The target is a lipoprotein from Methanomicrobium.

Target sequence: MIVLIALTAMVAGCTGTSSQPIPAQTPAPTAAPAAPAVTEAPQPAATETEWVLWREQDSITLNPLGGYRIFTPNANGKEYKAVRVKVTSTNVPINVLYLTESEKNKFEKVMATNAGTYETVARFDKVHSEMTEATADEPLRVILLNTDDRLATPQVEIWYKE

Starting binder sequence: QNESKEFEEKTSKIFEKYKNDLEGLEKLIEQQIALYLKDEAEAAAQGEEYGNAMHIKFIQKLQALYIEQLAKKLAAQ

Backbone model:
Amino acid sequence: MIVLIALTAMVAGCTGTSSQPIPAQTPAPTAAPAAPAVTEAPQPAATETEWVLWREQDSITLNPLGGYRIFTPNANGKEYKAVRVKVTSTNVPINVLYLTESEKNKFEKVMATNAGTYETVARFDKVHSEMTEATADEPLRVILLNTDDRLATPQVEIWYKE
Amino acid sequence: QNESKEFEEKTSKIFEKYKNDLEGLEKLIEQQIALYLKDEAEAAAQGEEYGNAMHIKFIQKLQALYIEQLAKKLAAQ
């Protein structure tokens, strides 16, 4: 029996597509410096924007020994440089990685080939129940990664900010 | 990166645990294949970007161990 199955695990996995959360409304314009106020309509102060929930999943599947998911927060035709993730993974801790697109591509290559390196903007290893976040000069991707030898099924909330 | 080192450390412990347990190894392999297939189906249904390349490598190493142990058992008869 098992010898007949030996070759089935050689099928290469493929990446999925991104999911779009339900947009709340047309995005607010980027916060502008107040210096040129020529035609500006009444605007709230541009000193602080709010975190916007982009994705909430009661459970995602992260397979043992290197299973991962990649999320790219996007809304209103753009991607975001400030991203926050709340993880709840009671029994199996997971890693939360914040990366640029180019470093995400390197990560995928490292995971597929066991060669090369990648750099994170931030990483938080062995998270059980935490809110993590990162801000960068480029739009961010988030990778949720399970390096434990048990199946992980965390609850996840992903937020972005202008 | 630390992921490769952790992978090797954890898989080595699993291989040692099962190297003389052919029935247990067969069941472990079946379980891991089922997890892989379920994840592929779920990710496709949700349109999520994912990867399992290291998990697949683990399964392939388990299968190689099983074949090796089976061959040793047959040679000892």
């Amino acid at each position: 029996m098992i010898v007949l199955i030996a070759l089935t695990a050689m099928v290469a996995g493929c990446t999925g597509t991104s999911s779009q959360p339900i947009p709340a409304q047309t995005p607010a314009p980027t916060a502008a410096p107040a210096a040129p106020a020529v035609t500006e309509a009444p605007q709230p102060a541009a000193t602080e924007t709010e975190w916007v929930l982009w994705r909430e999943q009661d459970s995602i599947t992260l397979n043992p020994l290197g299973g991962y998911r990649i999320f790219t927060p996007n809304a209103n035709g753009k991607e975001y440089k400030a991203v926050r993730v709340k993880v709840t993974s009671t029994n199996v801790p997971i890693n939360v990685l914040y990366l640029t697109e180019s470093e995400k591509n390197k990560f995928e290559k490292v995971m597929a080939t066991n060669a090369g390196t990648y750099e994170t903007v931030a990483r938080f290893d062995k998270v059980h129940s935490e809110m993590t976040e990162a801000t960068a000069d480029e739009p961010l991707r988030v990778i949720l990664l399970n390096t434990d030898d048990r199946l992980a099924t965390p609850q996840v909330e992903i937020w972005y900010k202008e | 990166q630390n992921e490769s080192k952790e992978f090797e450390e954890k898989t080595s412990k699993i291989f040692e645990k099962y190297k003389n347990d052919l029935e247990g190894l067969e069941k472990l392999i079946e379980q891991q294949i089922a997890l892989y297939l379920k994840d592929e189906a779920e990710a496709a249904a949700q349109g999520e970007e994912y990867g399992n390349a290291m998990h697949i490598k683990f399964i392939q190493k388990l299968q190689a161990l099983y074949i090796e142990q089976l061959a040793k058992k047959l040679a000892a008869q």

All structures and outcomes here are computed by a structural model, so they are plausible predictions that no experiment has checked.

What does E48K + H55Y do to the starting design? Binder Glu48 hydrogen-bonds to target Gln57 and salt-bridges Arg69. Binder His55 rests against target Asn63 and Pro64 and shares a backbone hydrogen bond with Leu65.

Result: The mutant underperforms badly in silico, and the model cannot place it reliably. Lysine may repel the target's Arg69, or tyrosine may crowd the loop around its Pro64.

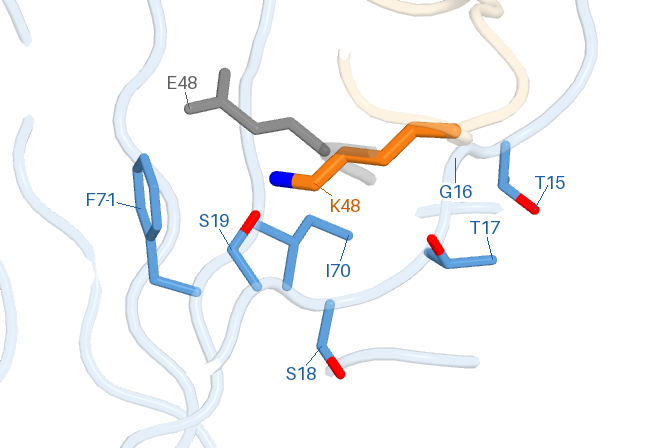
E48K on the starting pose near target Ser19, Ile70 and Phe71, with the old side chain gray, the new one orange and target residues blue. In every panel, a dashed line is a polar contact in that particular model; the text follows the consensus of the predictions, so the two can differ.

How does G47T + E49F fare? Binder Gly47 grazes target Ser18 and Ser19. Binder Glu49 pairs its backbone with target Ile70 and salt-bridges Lys104, though it also lies near the like-charged Glu108.

Result: It falls far short of the running best in silico. Phe49 still holds target Ile70 but cannot pair with Lys104, and Thr47 finds no lasting partner. Losing the charge, the glycine's flexibility or both could be responsible.

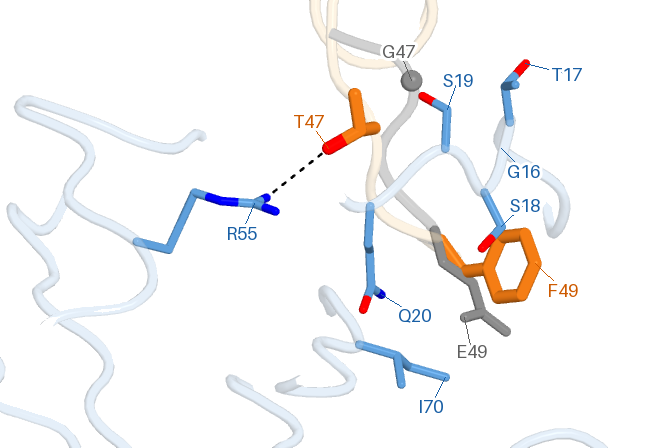
G47T + E49F near target Ser18, Ser19 and Ile70.

What follows from E30L + Q46Y? In the binder's second helix, Glu30 has no regular target contact and Gln46 only brushes target Gln57.

Result: The mutant underperforms in silico. Leu30 remains unengaged and Tyr46 just skims target Gln57, while binder Glu42 gains a salt bridge to target Arg69. These contacts do not explain the decline.

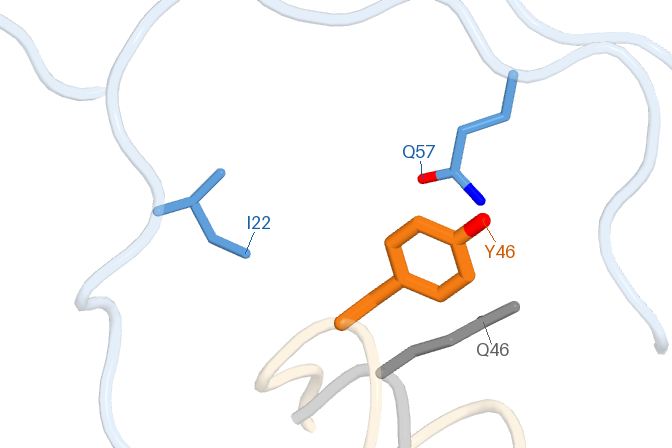
Q46Y near target Ile22 and Gln57.

What happens with I29Y + I59N? Neither binder isoleucine, in the second and third helices respectively, touches the target consistently.

Result: In silico, this pair underperforms by a wide margin. Tyr29 reaches target Leu4 and Leu7, Asn59 has no stable target partner, and the binder shifts position. The isoleucines may support the binder's own helical bundle, which a polar asparagine could unsettle.

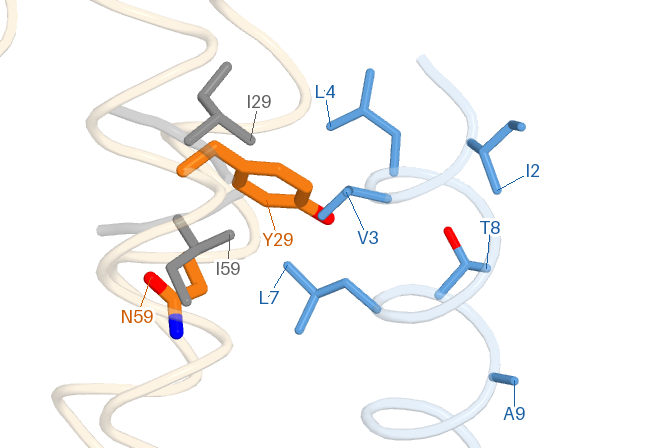
I29Y + I59N with target Val3, Leu4 and Leu7.

Where does Y50S + A53P lead? Binder Tyr50, in the loop before the third helix, lies against target Cys14 and Arg69. Binder Ala53, early in that helix, meets target Ala112.

Result: It underperforms severely in silico, with no trustworthy placement on the target. Proline restricts the backbone and may distort the junction of loop and helix, though the serine could also contribute.

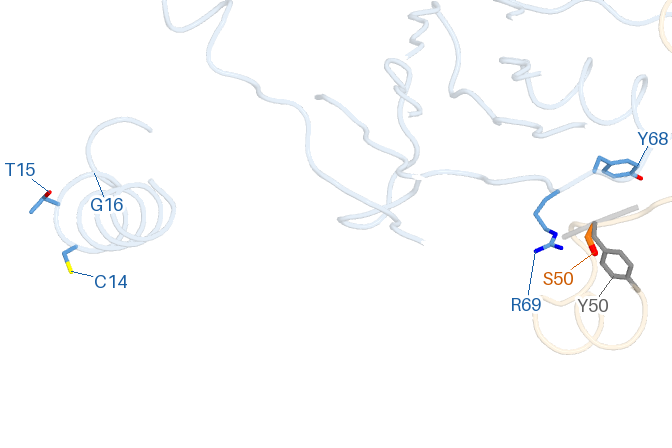
Y50S near target Cys14, Tyr68 and Arg69.

How does E49S + K57Q compare? Binder Glu49 contacts target Ile70 and Lys104, while binder Lys57 only skims target Asn114.

Result: The mutant underperforms heavily in silico. Gln57 of the binder now hydrogen-bonds to target Asn114. Ser49 keeps the backbone bond to target Ile70 but loses both the packing there and the Lys104 salt bridge, probably outweighing that gain.

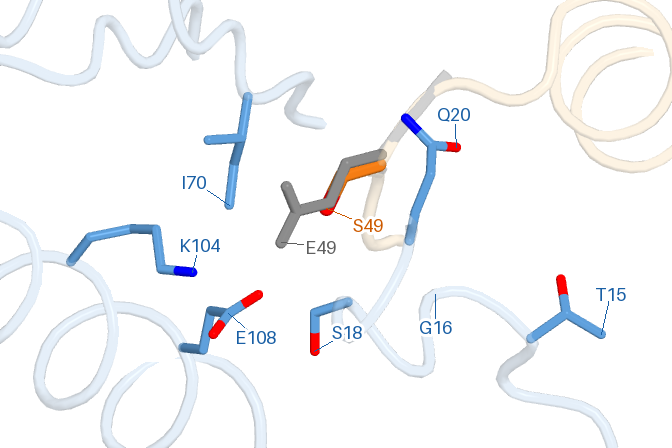
E49S near target Ile70, Lys104 and Glu108.

What is the effect of E6F + E49K? Binder Glu6, in the first helix, salt-bridges target Lys126 and hydrogen-bonds to Thr147. Binder Glu49 sits near both target Lys104 and Glu108.

Result: This combination underperforms in silico. Phe6 trades its polar links for packing against target Leu65, Gly66 and Thr147, while neighboring binder Phe7 loses Leu65. Lys49 pairs with target Glu108 but now faces Lys104's like charge. Both target lysines lose an acidic partner, a plausible cost.

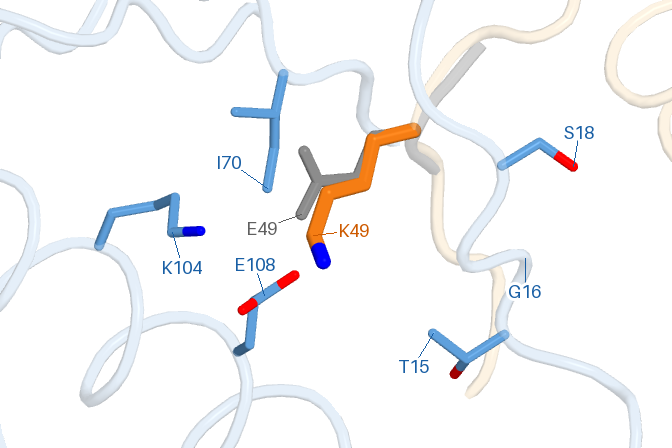
E49K near target Ile70, Lys104 and Glu108.

What comes of E30F + D39K? Binder Glu30 stays clear of the target, whereas binder Asp39 touches target Thr61 and Asn63 and salt-bridges Arg69.

Result: The running best outperforms the mutant in silico. Phe30 grazes target Leu7, Lys39 hydrogen-bonds to target Thr61, and the binder settles differently. The Arg69 salt bridge is gone, which suggests that an acid suits position 39.

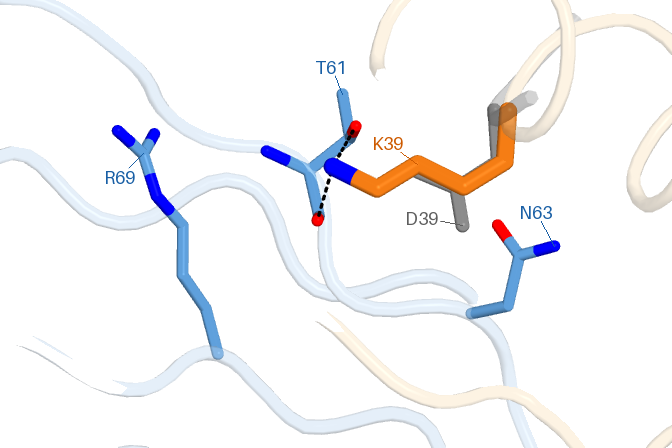
D39K near target Thr61, Asn63 and Arg69.

How does Q46S + G51T perform? Binder Gln46 has only a glancing contact with target Gln57. Binder Gly51, in the loop, forms a backbone hydrogen bond with target Tyr68.

Result: It underperforms drastically in silico, and no dependable binding arrangement emerges. Glycine may permit a close approach that branched threonine obstructs, although neither swap is tested alone.

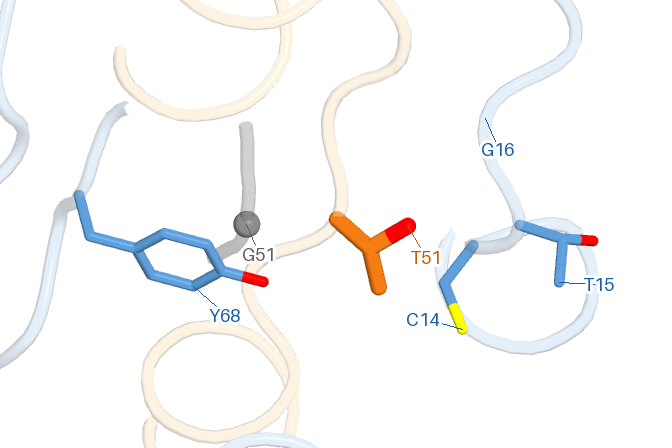
G51T near target Cys14, Gly16 and Tyr68.

What does E48Q + M54R bring? Binder Glu48 engages target Gln57 and Arg69, and binder Met54, in the third helix, leans on target Met111.

Result: The mutant outperforms the starting design in silico and becomes the running best, so both swaps carry forward. Gln48 hydrogen-bonds to target Gln57 and Arg69, showing that it can reach both without a charge. Arg54 keeps the Met111 contact and bonds to target Asn114, which binder Ser4 releases. Arginine's long stem and polar tip seem suited to this mixed surface, but either swap could drive the gain.

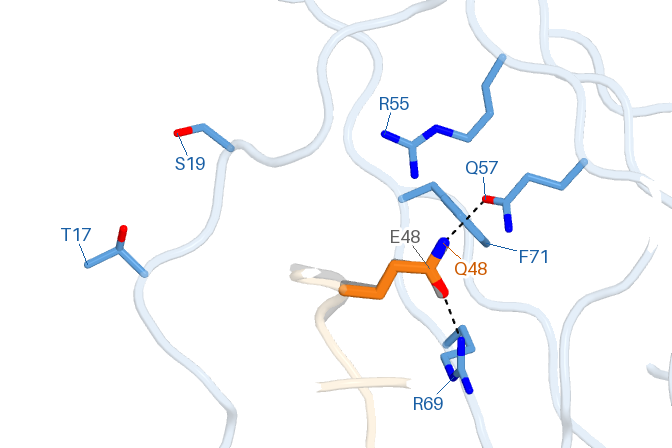
E48Q near target Gln57, Arg69 and Phe71.

What happens with Y50F + I56M? In the running best, binder Tyr50 only brushes target Tyr68 and Arg69, and binder Ile56 has no consistent target partner.

Result: The two designs are about level in silico, and the swaps are not kept. Phe50 rests against target Gly16, and Met56 grazes target Leu7. The tyrosine's hydroxyl appears dispensable.

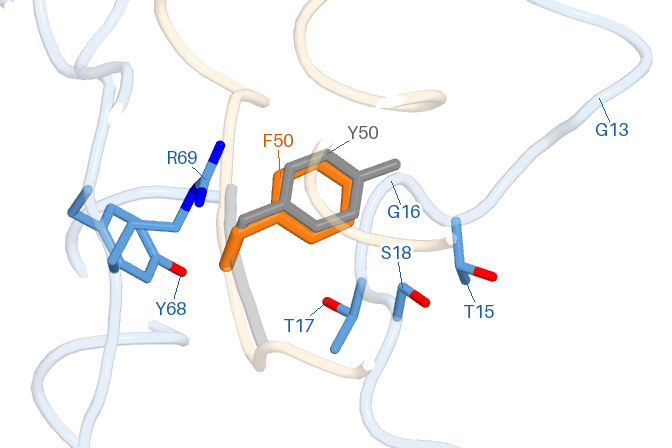
Y50F near target Gly16, Tyr68 and Arg69.

How does E49N + A53R fare? Binder Glu49 still engages target Ile70 and Lys104, and binder Ala53 sits against target Ala112.

Result: In silico, the mutant underperforms. Asn49 preserves the Ile70 contacts and Arg53 still meets Ala112, but the bridge to target Lys104 disappears. Every replacement of binder Glu49 has lost that bridge and fared worse, suggesting that it matters, though each came with another swap.

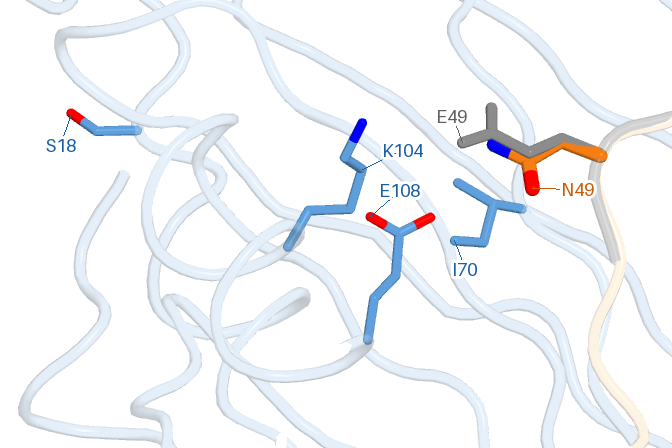
E49N near target Ile70, Lys104 and Glu108.

What follows from I33V + Y50N? Binder Ile33, in the second helix, touches target Leu7, while binder Tyr50 skims target Tyr68 and Arg69.

Result: This pair outperforms the running best in silico and takes its place, with both swaps retained. Val33 keeps target Leu7, and Asn50 lightly contacts target Thr17, Tyr68 and Arg69. Binder Phe7 adds packing with target Gly66 and Met111, and binder Ser4 regains Asn114. The smaller side chains may let the binder seat better, though their own contacts explain little.

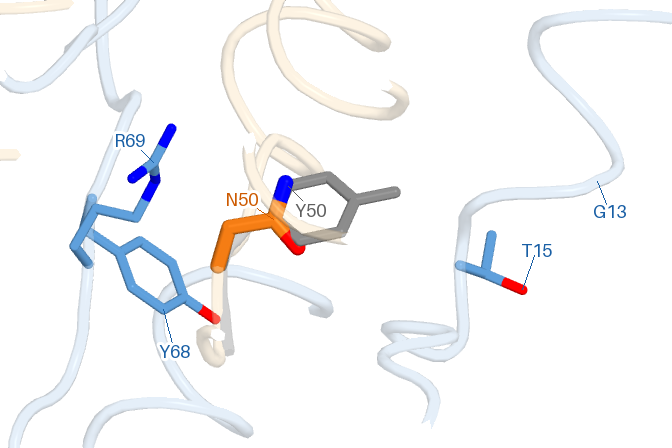
Y50N near target Thr15, Tyr68 and Arg69.

What is the effect of K57A + Q60N? In the binder's third helix, Lys57 now hydrogen-bonds to the backbone of target Ala112, and Gln60 lies against target Val11.

Result: Performance in silico is essentially unchanged, and the running best stands. Ala57 loses touch with the target, and Asn60 only grazes target Ile5, Ala6 and Leu7. Neither original contact looks essential.

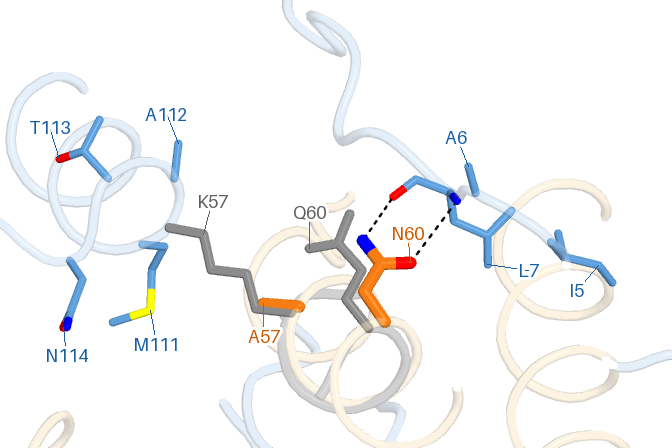
K57A + Q60N with target Ile5, Leu7 and Ala112.

How does E40A + Q60N compare? Binder Glu40 has no persistent target contact, and binder Gln60 meets target Val11.

Result: It underperforms in silico. Ala40 stays unengaged, Asn60 brushes target Thr8, and binder Asp39 loses its packing with target Thr61. Since Q60N was tolerated alongside K57A, the alanine at 40 may be disturbing its neighbor, but that is uncertain.

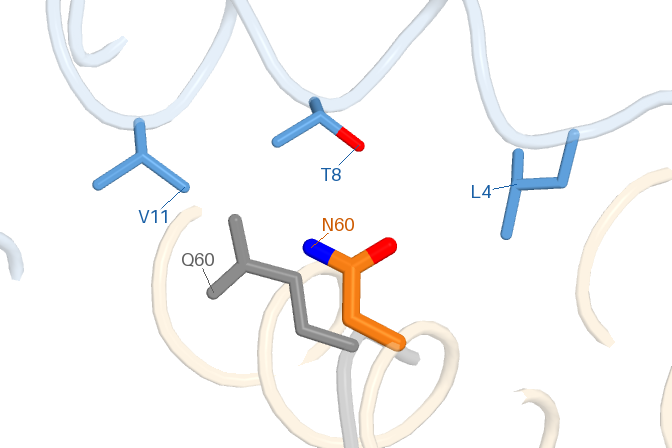
Q60N near target Leu4, Thr8 and Val11.

Where does L35N + Q46D lead? Binder Leu35 nestles against target Pro64 and Leu151, with a backbone hydrogen bond to Asn63. Binder Gln46 now hydrogen-bonds to target Arg69.

Result: The mutant underperforms the running best in silico. Asn35 keeps only target Leu151, and Asp46 leaves Arg69 despite its complementary charge. Binder His55 also loses its backbone bond to target Leu65. Asparagine probably suits the nonpolar patch poorly, and aspartate may be too short.

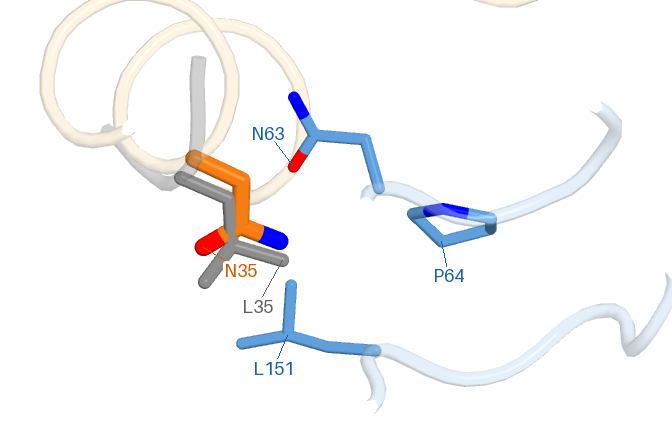
L35N near target Asn63, Pro64 and Leu151.

What comes of D39A + R54K? Binder Asp39 touches target Thr61 and salt-bridges Arg69. Binder Arg54 lies along target Met111 and Asn114, hydrogen-bonding to the latter.

Result: These swaps underperform in silico. Lys54 keeps the Met111 packing and the Asn114 bond, but Ala39 only skims target Thr61 and Asn63, and binder His55 loses its bond to target Leu65. As with D39K, the missing Arg69 salt bridge is a likely contributor.

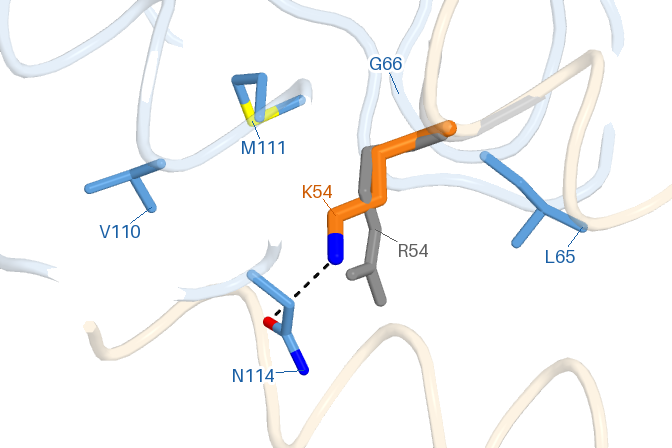
R54K near target Leu65, Met111 and Asn114.

What does E8S + I29W do? Binder Glu8 grazes target Asn114, and binder Ile29 grazes target Leu4.

Result: The mutant roughly matches the running best in silico and is not adopted. Neither new residue holds a target contact, so both positions seem peripheral. Tolerance of tryptophan at 29 hints that I59N caused more of the earlier setback than I29Y.

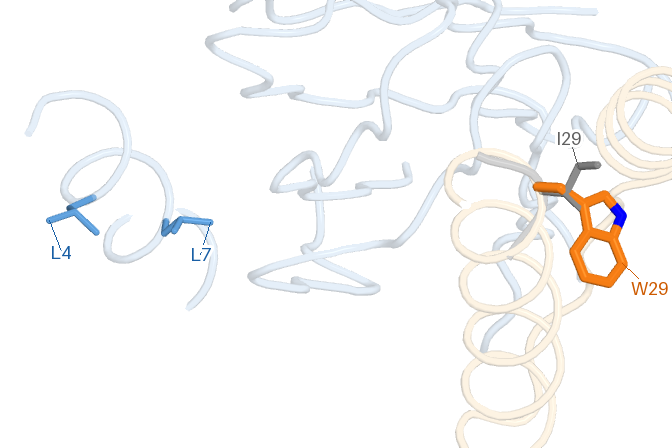
I29W near target Leu4 and Leu7.

The best design overall carries I33V + E48Q + Y50N + M54R. It far outperforms the start in silico, and its interface is predicted with confidence.

Final binder sequence: QNESKEFEEKTSKIFEKYKNDLEGLEKLIEQQVALYLKDEAEAAAQGQENGNARHIKFIQKLQALYIEQLAKKLAAQ

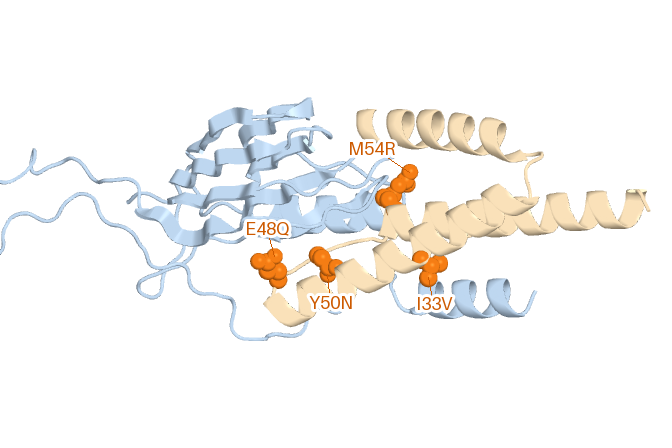
The whole final complex, with the target pale blue, the binder pale orange and the changed side chains as orange spheres.

What does this target want from a binder? The predictions, all drawn from paired swaps, favor acids at binder positions 6, 39 and 49, facing target Lys126, Arg69 and Lys104. They favor nonpolar packing from binder Phe7 against target Leu65 and Met111, and from binder Leu35 against target Pro64 and Leu151. Backbone bonds from binder Glu49, Gly51 and His55 to target Ile70, Tyr68 and Leu65 appear to anchor the central loop and the helix after it.

Around that core, the best model has glutamines at binder positions 46 and 48 to reach target Arg69, and arginine at 54 to span target Met111 and Asn114. Valine at 33 and asparagine at 50 suffice. The predictions argue against lysine at 39 or 48, threonine at 51, proline at 53, asparagine at 35 or 59, and any swap that gives up the salt bridge from binder Glu49.